User: The target is the ACB domain-containing protein.

Target sequence: MSNDFEAAAAEVKTFTKKPTDGELLELYGLYKQATSGENTSSQPWAVQMEARAKWDAWTANKGKSQDAAKAEYVALVNKLKPSYA

Starting antibody Fv: VH: EVQLQESGPSLVKPSQTLSLTCSVTGDSVKSDYWSWIRKFPGNKLEYMGYIDNNDNAGYHPSLKSRISITRDTSKNQHYLQLSSVTTEDTATYYCANDDKGYWGEGTLVTVSA VL: DIVLTQSPATLSVTPGDSVSLSCRASQSLSYFVHWYQQKSHESPRLLIKYLIIRESGIPSRFSGSGSGTDFTLSINSVETEDFGMYFCQQVKTVVFTFGGGTKLEIK

The two are predicted to dock like this:
Amino acid sequence: MSNDFEAAAAEVKTFTKKPTDGELLELYGLYKQATSGENTSSQPWAVQMEARAKWDAWTANKGKSQDAAKAEYVALVNKLKPSYA
Amino acid sequence: EVQLQESGPSLVKPSQTLSLTCSVTGDSVKSDYWSWIRKFPGNKLEYMGYIDNNDNAGYHPSLKSRISITRDTSKNQHYLQLSSVTTEDTATYYCANDDKGYWGEGTLVTVSA
Amino acid sequence: DIVLTQSPATLSVTPGDSVSLSCRASQSLSYFVHWYQQKSHESPRLLIKYLIIRESGIPSRFSGSGSGTDFTLSINSVETEDFGMYFCQQVKTVVFTFGGGTKLEIK
């Protein structure tokens, strides 16, 4: 399980095509929940649009355990591989 | 937990200035801007403009010559003024903190002679 | 200004159908797209923010997708409470313009 997460994270870096920005945002949110747990950082101002979107993507995973977020990250990477690996 | 409430006249005559107030109550809302949005008869939404925490305002280009959005932080209020109204300005007017999904109930303003 | 074009203007469906609502932008938006629902006599309700993030309390039958200039709100197995207006909004550049809306109505 933890090996699967680290392998999936490494595999994303080797994709030959870039996933869409929305897919990358979803991956980011799960990655942060998986590695750092629940988001307790201060919410960025909305005019810091990229930072705010990332903050919201992380916070959307509130209530998930780190292990659940790892499993979902792996599942999402596996779903994306046919298109981008 | 955050509430927004629009207030102002429900009937305005053509060529007058429409003035609306948005009052924000509840928990302190951390937002870098507040918006005015209106819904026309026929269900079209128009983002009219915003004001940010630095009192910078931005406006829809079609309204730029007639619109002013201001605020009073000591009262937790922000204000819409739309000058030289016509019957085409008849709409339901909303104030919103739309980046957090908070909207007022809306107030119908009819522009009629 | 960024123009958003929603299609179709009206979509007539039977509860239980799955539907897709289209929003096309005049320029690339990345994930800076929100979706709103508005039922008769109600304020707009935020459904999806930043293309893919479901707002708290929104049922999982709602999802957002897309890239570039083409974006979709999907409703899997429409329920009777889902009928109403749907708007996309671009949040890339103030002023945050809306699309013209799609009316979802009972067939």
């Amino acid at each position: 399980m933890s090996n699967d997460f680290e392998a999936a994270a490494a595999e994303v870096k080797t994709f030959t095509k870039k996933p869409t920005d929305g897919e990358l945002l979803e991956l980011y949110g799960l990655y942060k929940q998986a590695t750092s747990g629940e988001n307790t950082s201060s919410q960025p101002w909305a005019v810091q649009m990229e930072a705010r979107a990332k903050w919201d993507a992380w916070t959307a995973n509130k209530g998930k355990s780190q292990d659940a977020a790892k499993a979902e990250y792996v599942a999402l990477v596996n779903k994306l591989k046919p298109s981008y690996a | 937990e955050v509430q927004l409430q629009e207030s102002g006249p429900s009937l305005v005559k053509p060529s007058q200035t429409l003035s609306l107030t948005c009052s924000v109550t509840g928990d302190s809302v951390k937002s870098d801007y507040w918006s005015w949005i209106r819904k026309f008869p026929g269900n079209k939404l128009e983002y009219m403009g915003y004001i940010d925490n630095n009192d910078n305002a931005g406006y829809h280009p079609s309204l730029k010559s007639r619109i002013s959005i201001t605020r009073d932080t000591s009262k937790n209020q922000h204000y819409l003024q739309l000058s030289s109204v016509t019957t085409e300005d008849t709409a339901t007017y909303y104030c919103a903190n739309d980046d957090k999904g908070y909207w007022g109930e809306g107030t119908l303003v009819t522009v009629s002679a | 200004d960024i123009v958003l074009t929603q299609s179709p203007a009206t979509l007539s469906v039977t509860p239980g159908d799955s539907v897709s609502l289209s929003c096309r932008a005049s320029q690339s938006l990345s994930y800076f797209v929100h979706w709103y629902q508005q039922k008769s006599h109600e304020s707009p309700r935020l459904l999806i923010k930043y293309l893919i993030i479901r707002e708290s309390g929104i049922p999982s039958r709602f999802s957002g997708s897309g890239s570039g200039t083409d974006f979709t709100l999907s409703i899997n197995s429409v329920e009777t409470e889902d009928f109403g207006m749907y708007f996309c909004q671009q949040v890339k550049t103030v002023v945050f313009t809306f699309g013209g809306g799609t009316k979802l109505e009972i067939k």

Reply: Every structure and binding outcome here is a prediction, with nothing measured.

User: Numbering sequentially along each chain, round 1 is LC F32->H/I52->V. F32 touches target M49, and I52 touches target L25 and E26. What happens?

Reply: The pair is predicted to weaken binding. H32 keeps M49, while V52 trades L25 for G22. Less hydrophobic cover may be the cost, though neither substitution is tested alone.

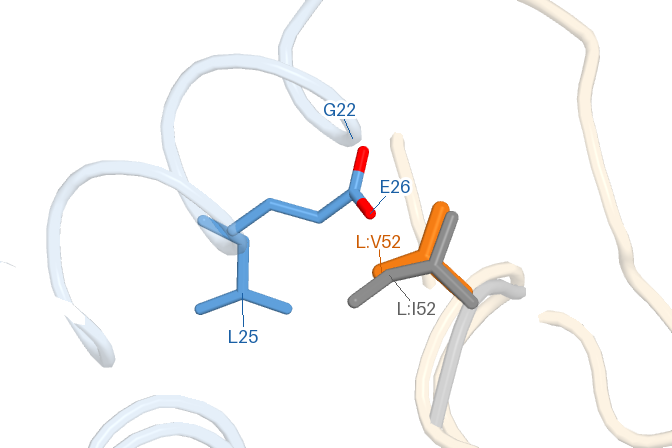
LC I52->V near target G22, L25 and E26, with the old side chain gray, the new one orange and the target blue. Here and below, any dashes link polar atoms that lie close in one sampled model; some don't hold up in repeat predictions, and the text doesn't count them.

User: Round 2 is HC K30->I/D32->E with LC Y50->T. K30 has no stable contact, D32 touches target W45 and hydrogen-bonds to the A46 backbone, and Y50 lies against target R52, A53 and D56.

Reply: The modelled interface deteriorates sharply. I30 makes no contact, E32 loses A46, and T50 retains only A53. Threonine is probably too short here, but the substitutions' effects cannot be separated.

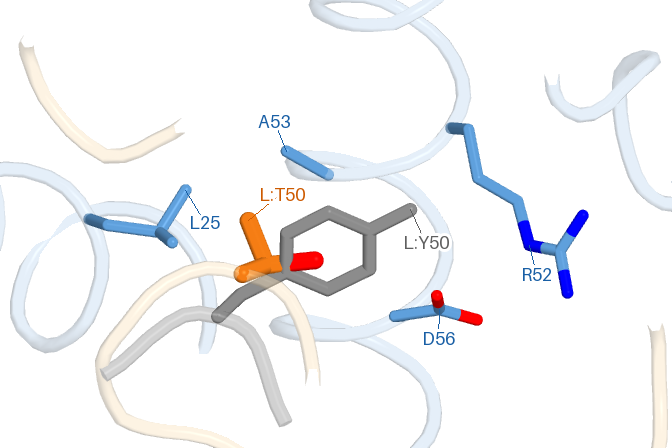
LC Y50->T with target L25, R52, A53 and D56.

User: What about HC D32->I/K100->T with LC I53->L in round 3? Besides D32's contacts, K100 hydrogen-bonds to target Q43, and I53 meets target D56 and A57.

Reply: The calculation disfavors them. L53 keeps both partners, but I32 holds only W45 and T100 lets go of Q43. The lost side-chain hydrogen bonds may contribute.

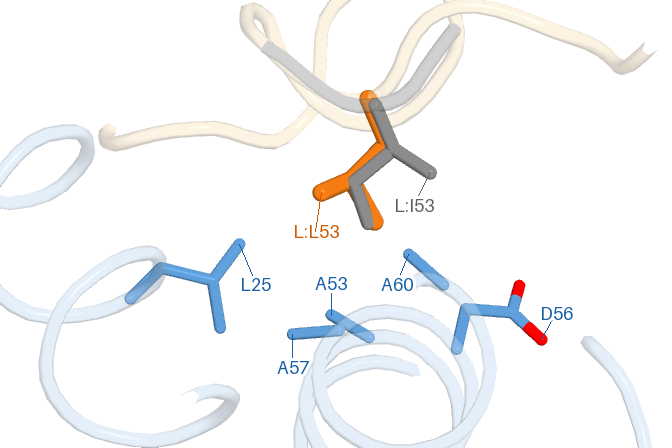
LC I53->L with target L25, A53, D56, A57 and A60.

User: Round 4 is LC F32->D/Y50->V/I53->L, at positions covering target M49, R52, A53, D56 and A57.

Reply: This is predicted to weaken binding greatly. No reliable placement emerges, so new contacts cannot be read. Removing both aromatic rings and putting a charge beside methionine are plausible causes.

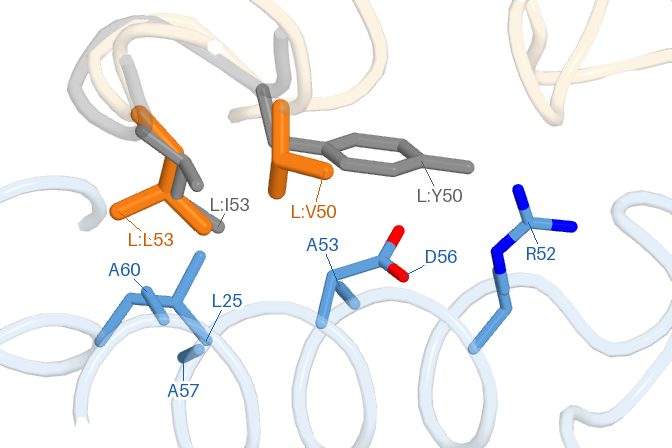
LC Y50->V/I53->L with target L25, R52, A53, D56, A57 and A60.

User: Round 5 pairs HC D32->S, at target W45 and A46, with LC Y31->W. The tyrosine rests against target D21, G22, L25 and A53.

Reply: The calculation strongly disfavors the pair. S32 disengages, W31 swaps G22 for target K54, and HC Y33 and D99 shift toward W45. The larger ring may disturb the fit, though it is not tested alone.

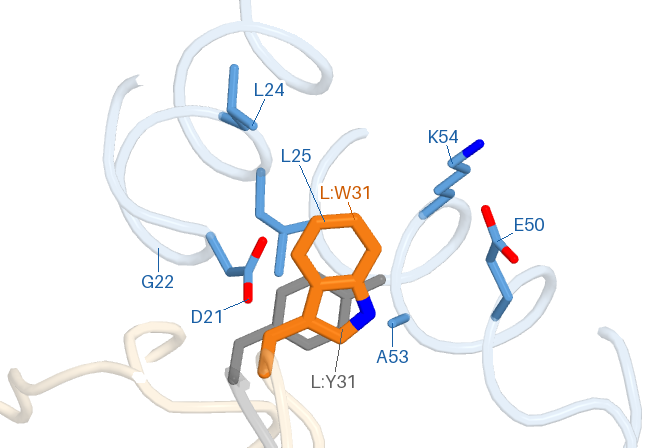
LC Y31->W with target D21, G22, L24, L25, E50, A53 and K54.

User: Round 6 is HC Y33->L, where tyrosine touches target A46 and V47.

Reply: The modelled interface improves, and this becomes the incumbent. Leucine touches the same residues, so contacts alone don't explain the gain. A compact aliphatic side chain may suit this hydrophobic loop better.

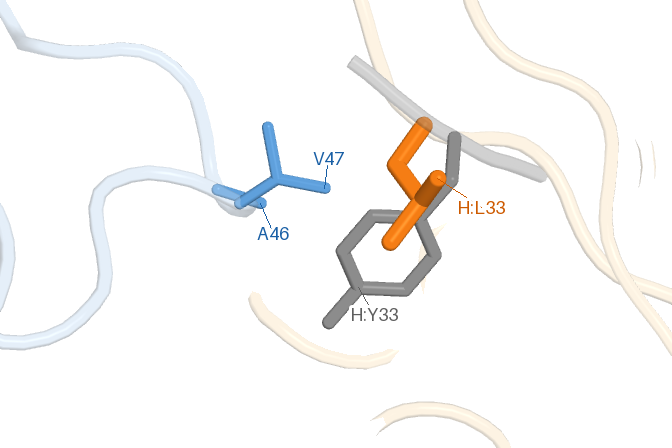
HC Y33->L with target A46 and V47.

User: In round 7, LC Y50->F removes the hydroxyl from the ring lying against target R52, A53 and D56.

Reply: Predicted binding weakens. F50 keeps those partners and adds target M49, while HC L33 loses target V47. A polar tip may be useful among these charged neighbors.

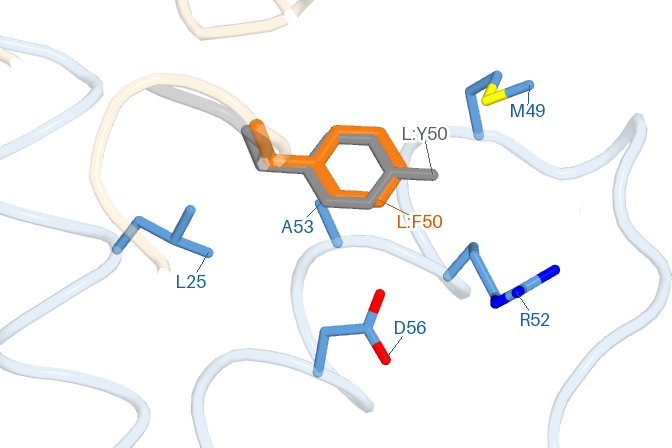
LC Y50->F with target L25, M49, R52, A53 and D56.

User: Round 8 is HC D99->W. The aspartate forms a salt bridge with target R52.

Reply: It is disfavored by the calculation. W99 touches R52 and target A46 but forms no salt bridge. The rigid, bulky ring may fit poorly, so this need not mean an acid is required.

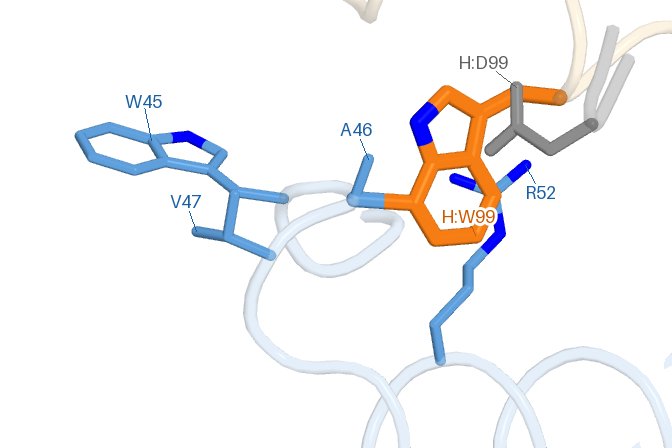
HC D99->W with target W45, A46, V47 and R52.

User: And round 9, LC V94->L/F96->L? V94 grazes target M49, and F96 sits against it.

Reply: Predicted binding is about the same, so the incumbent stays. L94 has no lasting contact, L96 only brushes M49, and LC K49 lies near the like-charged target R52. The contacts don't explain why this costs so little.

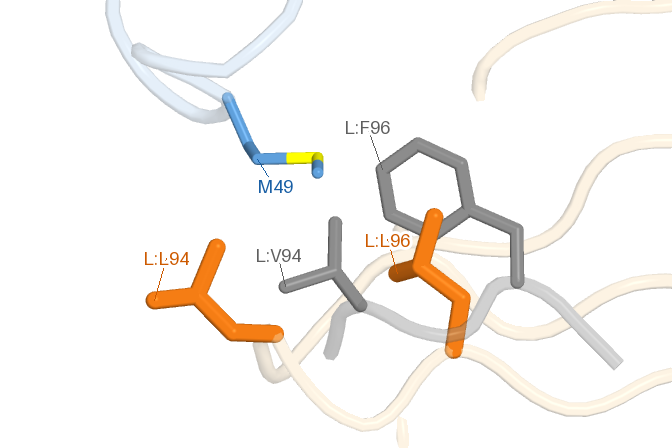
LC V94->L/F96->L with target M49.

User: Round 10 tries LC Y50->L, again beside target R52, A53 and D56.

Reply: The modelled interface deteriorates severely. L50 keeps A53 and D56 but loses R52, and LC F32 loses target E50. Leucine offers neither a broad ring nor a polar group, which probably suits this charged patch badly.

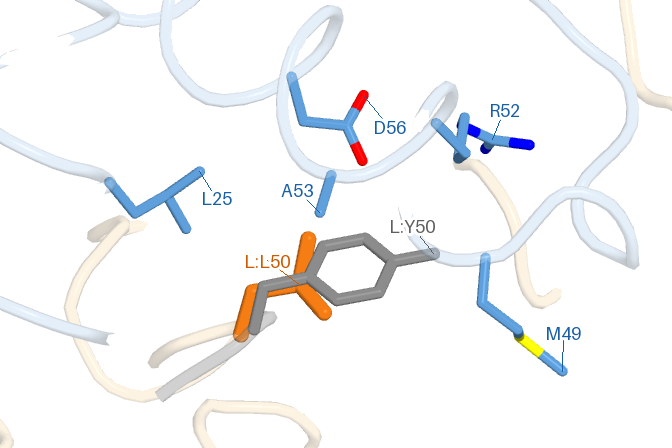
LC Y50->L with target L25, M49, R52, A53 and D56.

User: Round 11 combines HC D32->S/K100->G with LC F32->V. In the incumbent, D32 grazes target W45, K100 skims target Q43 and R52, and F32 contacts target M49 and E50.

Reply: The set is predicted to weaken binding. S32 meets W45 and target V47, but G100 touches nothing, V32 scarcely reaches M49, and HC L33 loses target A46 and V47. Thinner hydrophobic packing is a likely cause.

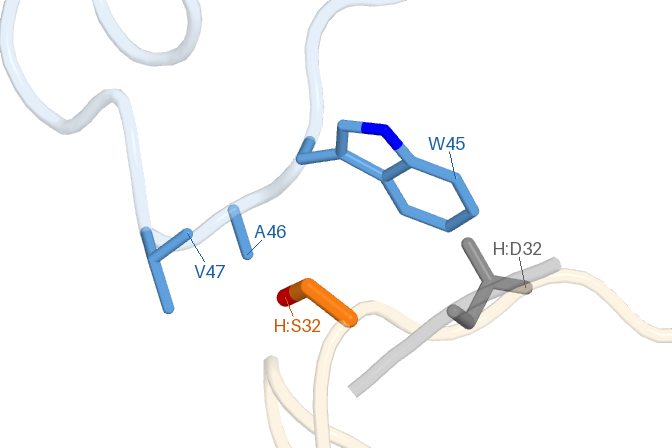
HC D32->S with target W45, A46 and V47.

User: Round 12 is HC D99->K, reversing the charge that pairs with target R52.

Reply: The calculation favors it, making it the incumbent. K99 gives up the salt bridge, touches target W45 and hydrogen-bonds through its backbone to target Q43. HC L33 moves from target A46 to W45, HC N53 hydrogen-bonds to W45, and HC Y50 reaches target V47, although LC I52 loses target L25. The gain seems to come from a resettled grip on the loop.

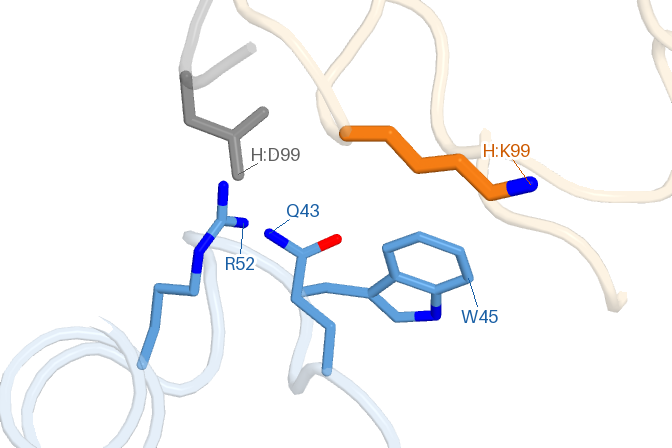
HC D99->K with target Q43, W45 and R52, the old binder laid onto the new pose.

User: Round 13 is HC N53->D/G101->L with LC E55->A. N53 touches and hydrogen-bonds to target W45, while the others have no stable contact.

Reply: Together they are predicted to strengthen binding, and all are carried forward. D53 preserves the W45 interactions, L101 and A55 stay off the target, and LC Y31 gains target G22. A carboxylate may accept tryptophan's hydrogen bond better, but the credit cannot be assigned.

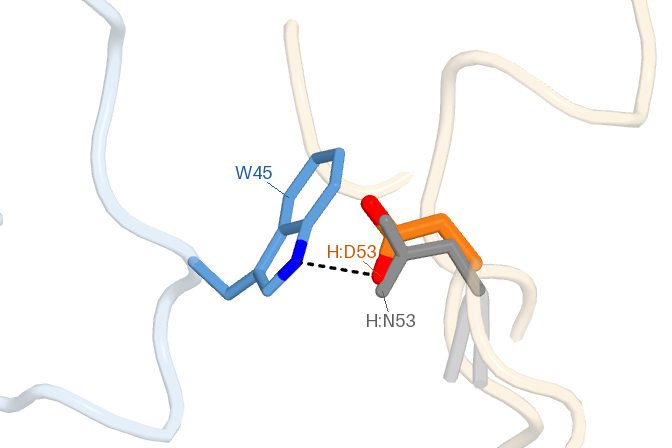
HC N53->D with target W45.

User: Round 14 is LC Y50->Q/I52->Y. Y50 contacts target R52, A53 and D56, and I52 now contacts target G22 and E26.

Reply: The modelled interface improves, giving a new incumbent. Q50 leaves R52, keeps A53 and hydrogen-bonds to D56. Y52 covers E26 and target L25, and LC I53 reaches target A60, while HC K99 loses a backbone bond to R52. Glutamine's reach and polar tip may stand in for tyrosine's, though Y52 could be carrying the gain.

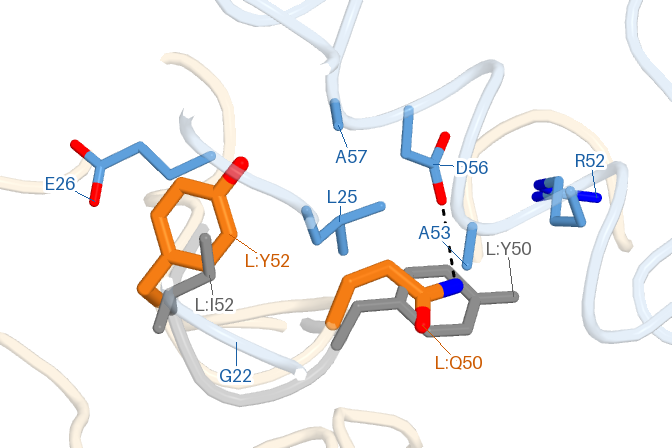
LC Y50->Q/I52->Y with target G22, L25, E26, R52, A53, D56 and A57.

User: Round 15 is HC K99->G with LC F96->D. K99's backbone bonds to target Q43, and F96 now touches target A46, V47 and M49.

Reply: The pair is disfavored by the calculation. G99 only brushes A46 and target R52, D96 disengages, and HC D98 loses its backbone bond to R52. A charge probably suits the hydrophobic patch poorly, and glycine may loosen the loop.

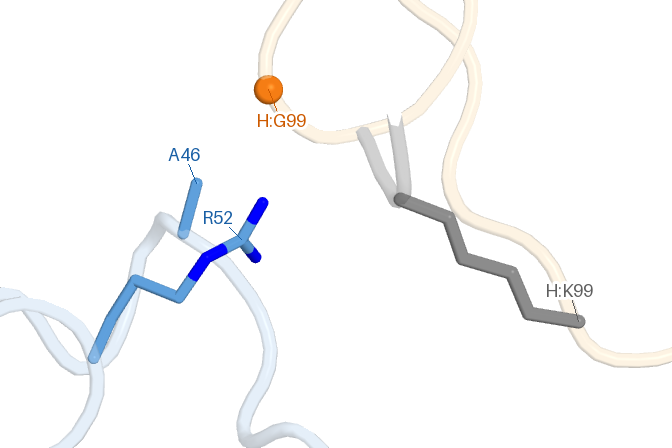
HC K99->G with target A46 and R52, the old binder laid onto the new pose.

User: Which design is best overall?

Reply: The round 14 incumbent, carrying HC Y33->L/N53->D/D99->K/G101->L and LC Y50->Q/I52->Y/E55->A. Its modelled interface is confident, and it is predicted to bind far better than the start.

Final sequence: VH: EVQLQESGPSLVKPSQTLSLTCSVTGDSVKSDLWSWIRKFPGNKLEYMGYIDDNDNAGYHPSLKSRISITRDTSKNQHYLQLSSVTTEDTATYYCANDKKLYWGEGTLVTVSA VL: DIVLTQSPATLSVTPGDSVSLSCRASQSLSYFVHWYQQKSHESPRLLIKQLYIRASGIPSRFSGSGSGTDFTLSINSVETEDFGMYFCQQVKTVVFTFGGGTKLEIK

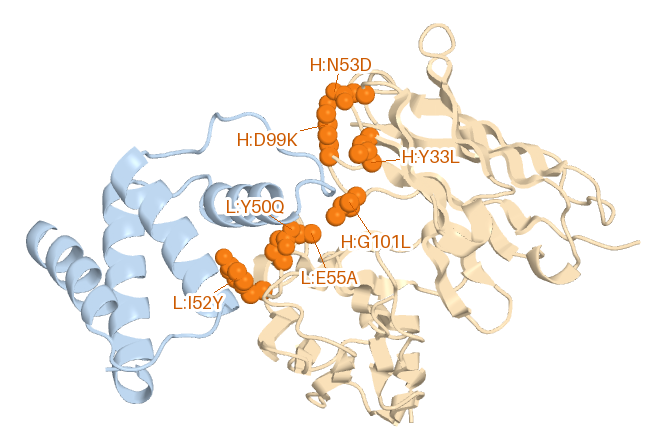
The whole final complex, target pale blue and binder pale orange, with side chains that differ from the start as orange spheres.

User: What does this target want from a binder?

Reply: The predictions favor hydrophobic cover for target W45, A46, V47 and M49, supplied by HC L33 and Y50 and LC F32 and F96. Polar anchors surround it: HC D53 bonds to W45, HC D98 forms a salt bridge with target R52, and HC 99 does better with flexible lysine than with aspartate or tryptophan.

On the target's helices, the favored design sets LC Y31 and Y52 against L25, LC S30 against D21, and LC I53 against A57 and A60. Target D56 pairs with LC K49 and Q50, and LC 50 seems to need both reach and a polar tip.

The predictions argue against short or purely hydrophobic residues at LC 50. More tentatively, since these come in combinations, they disfavor tryptophan at LC 31, replacing LC F32, and aspartate at LC 96.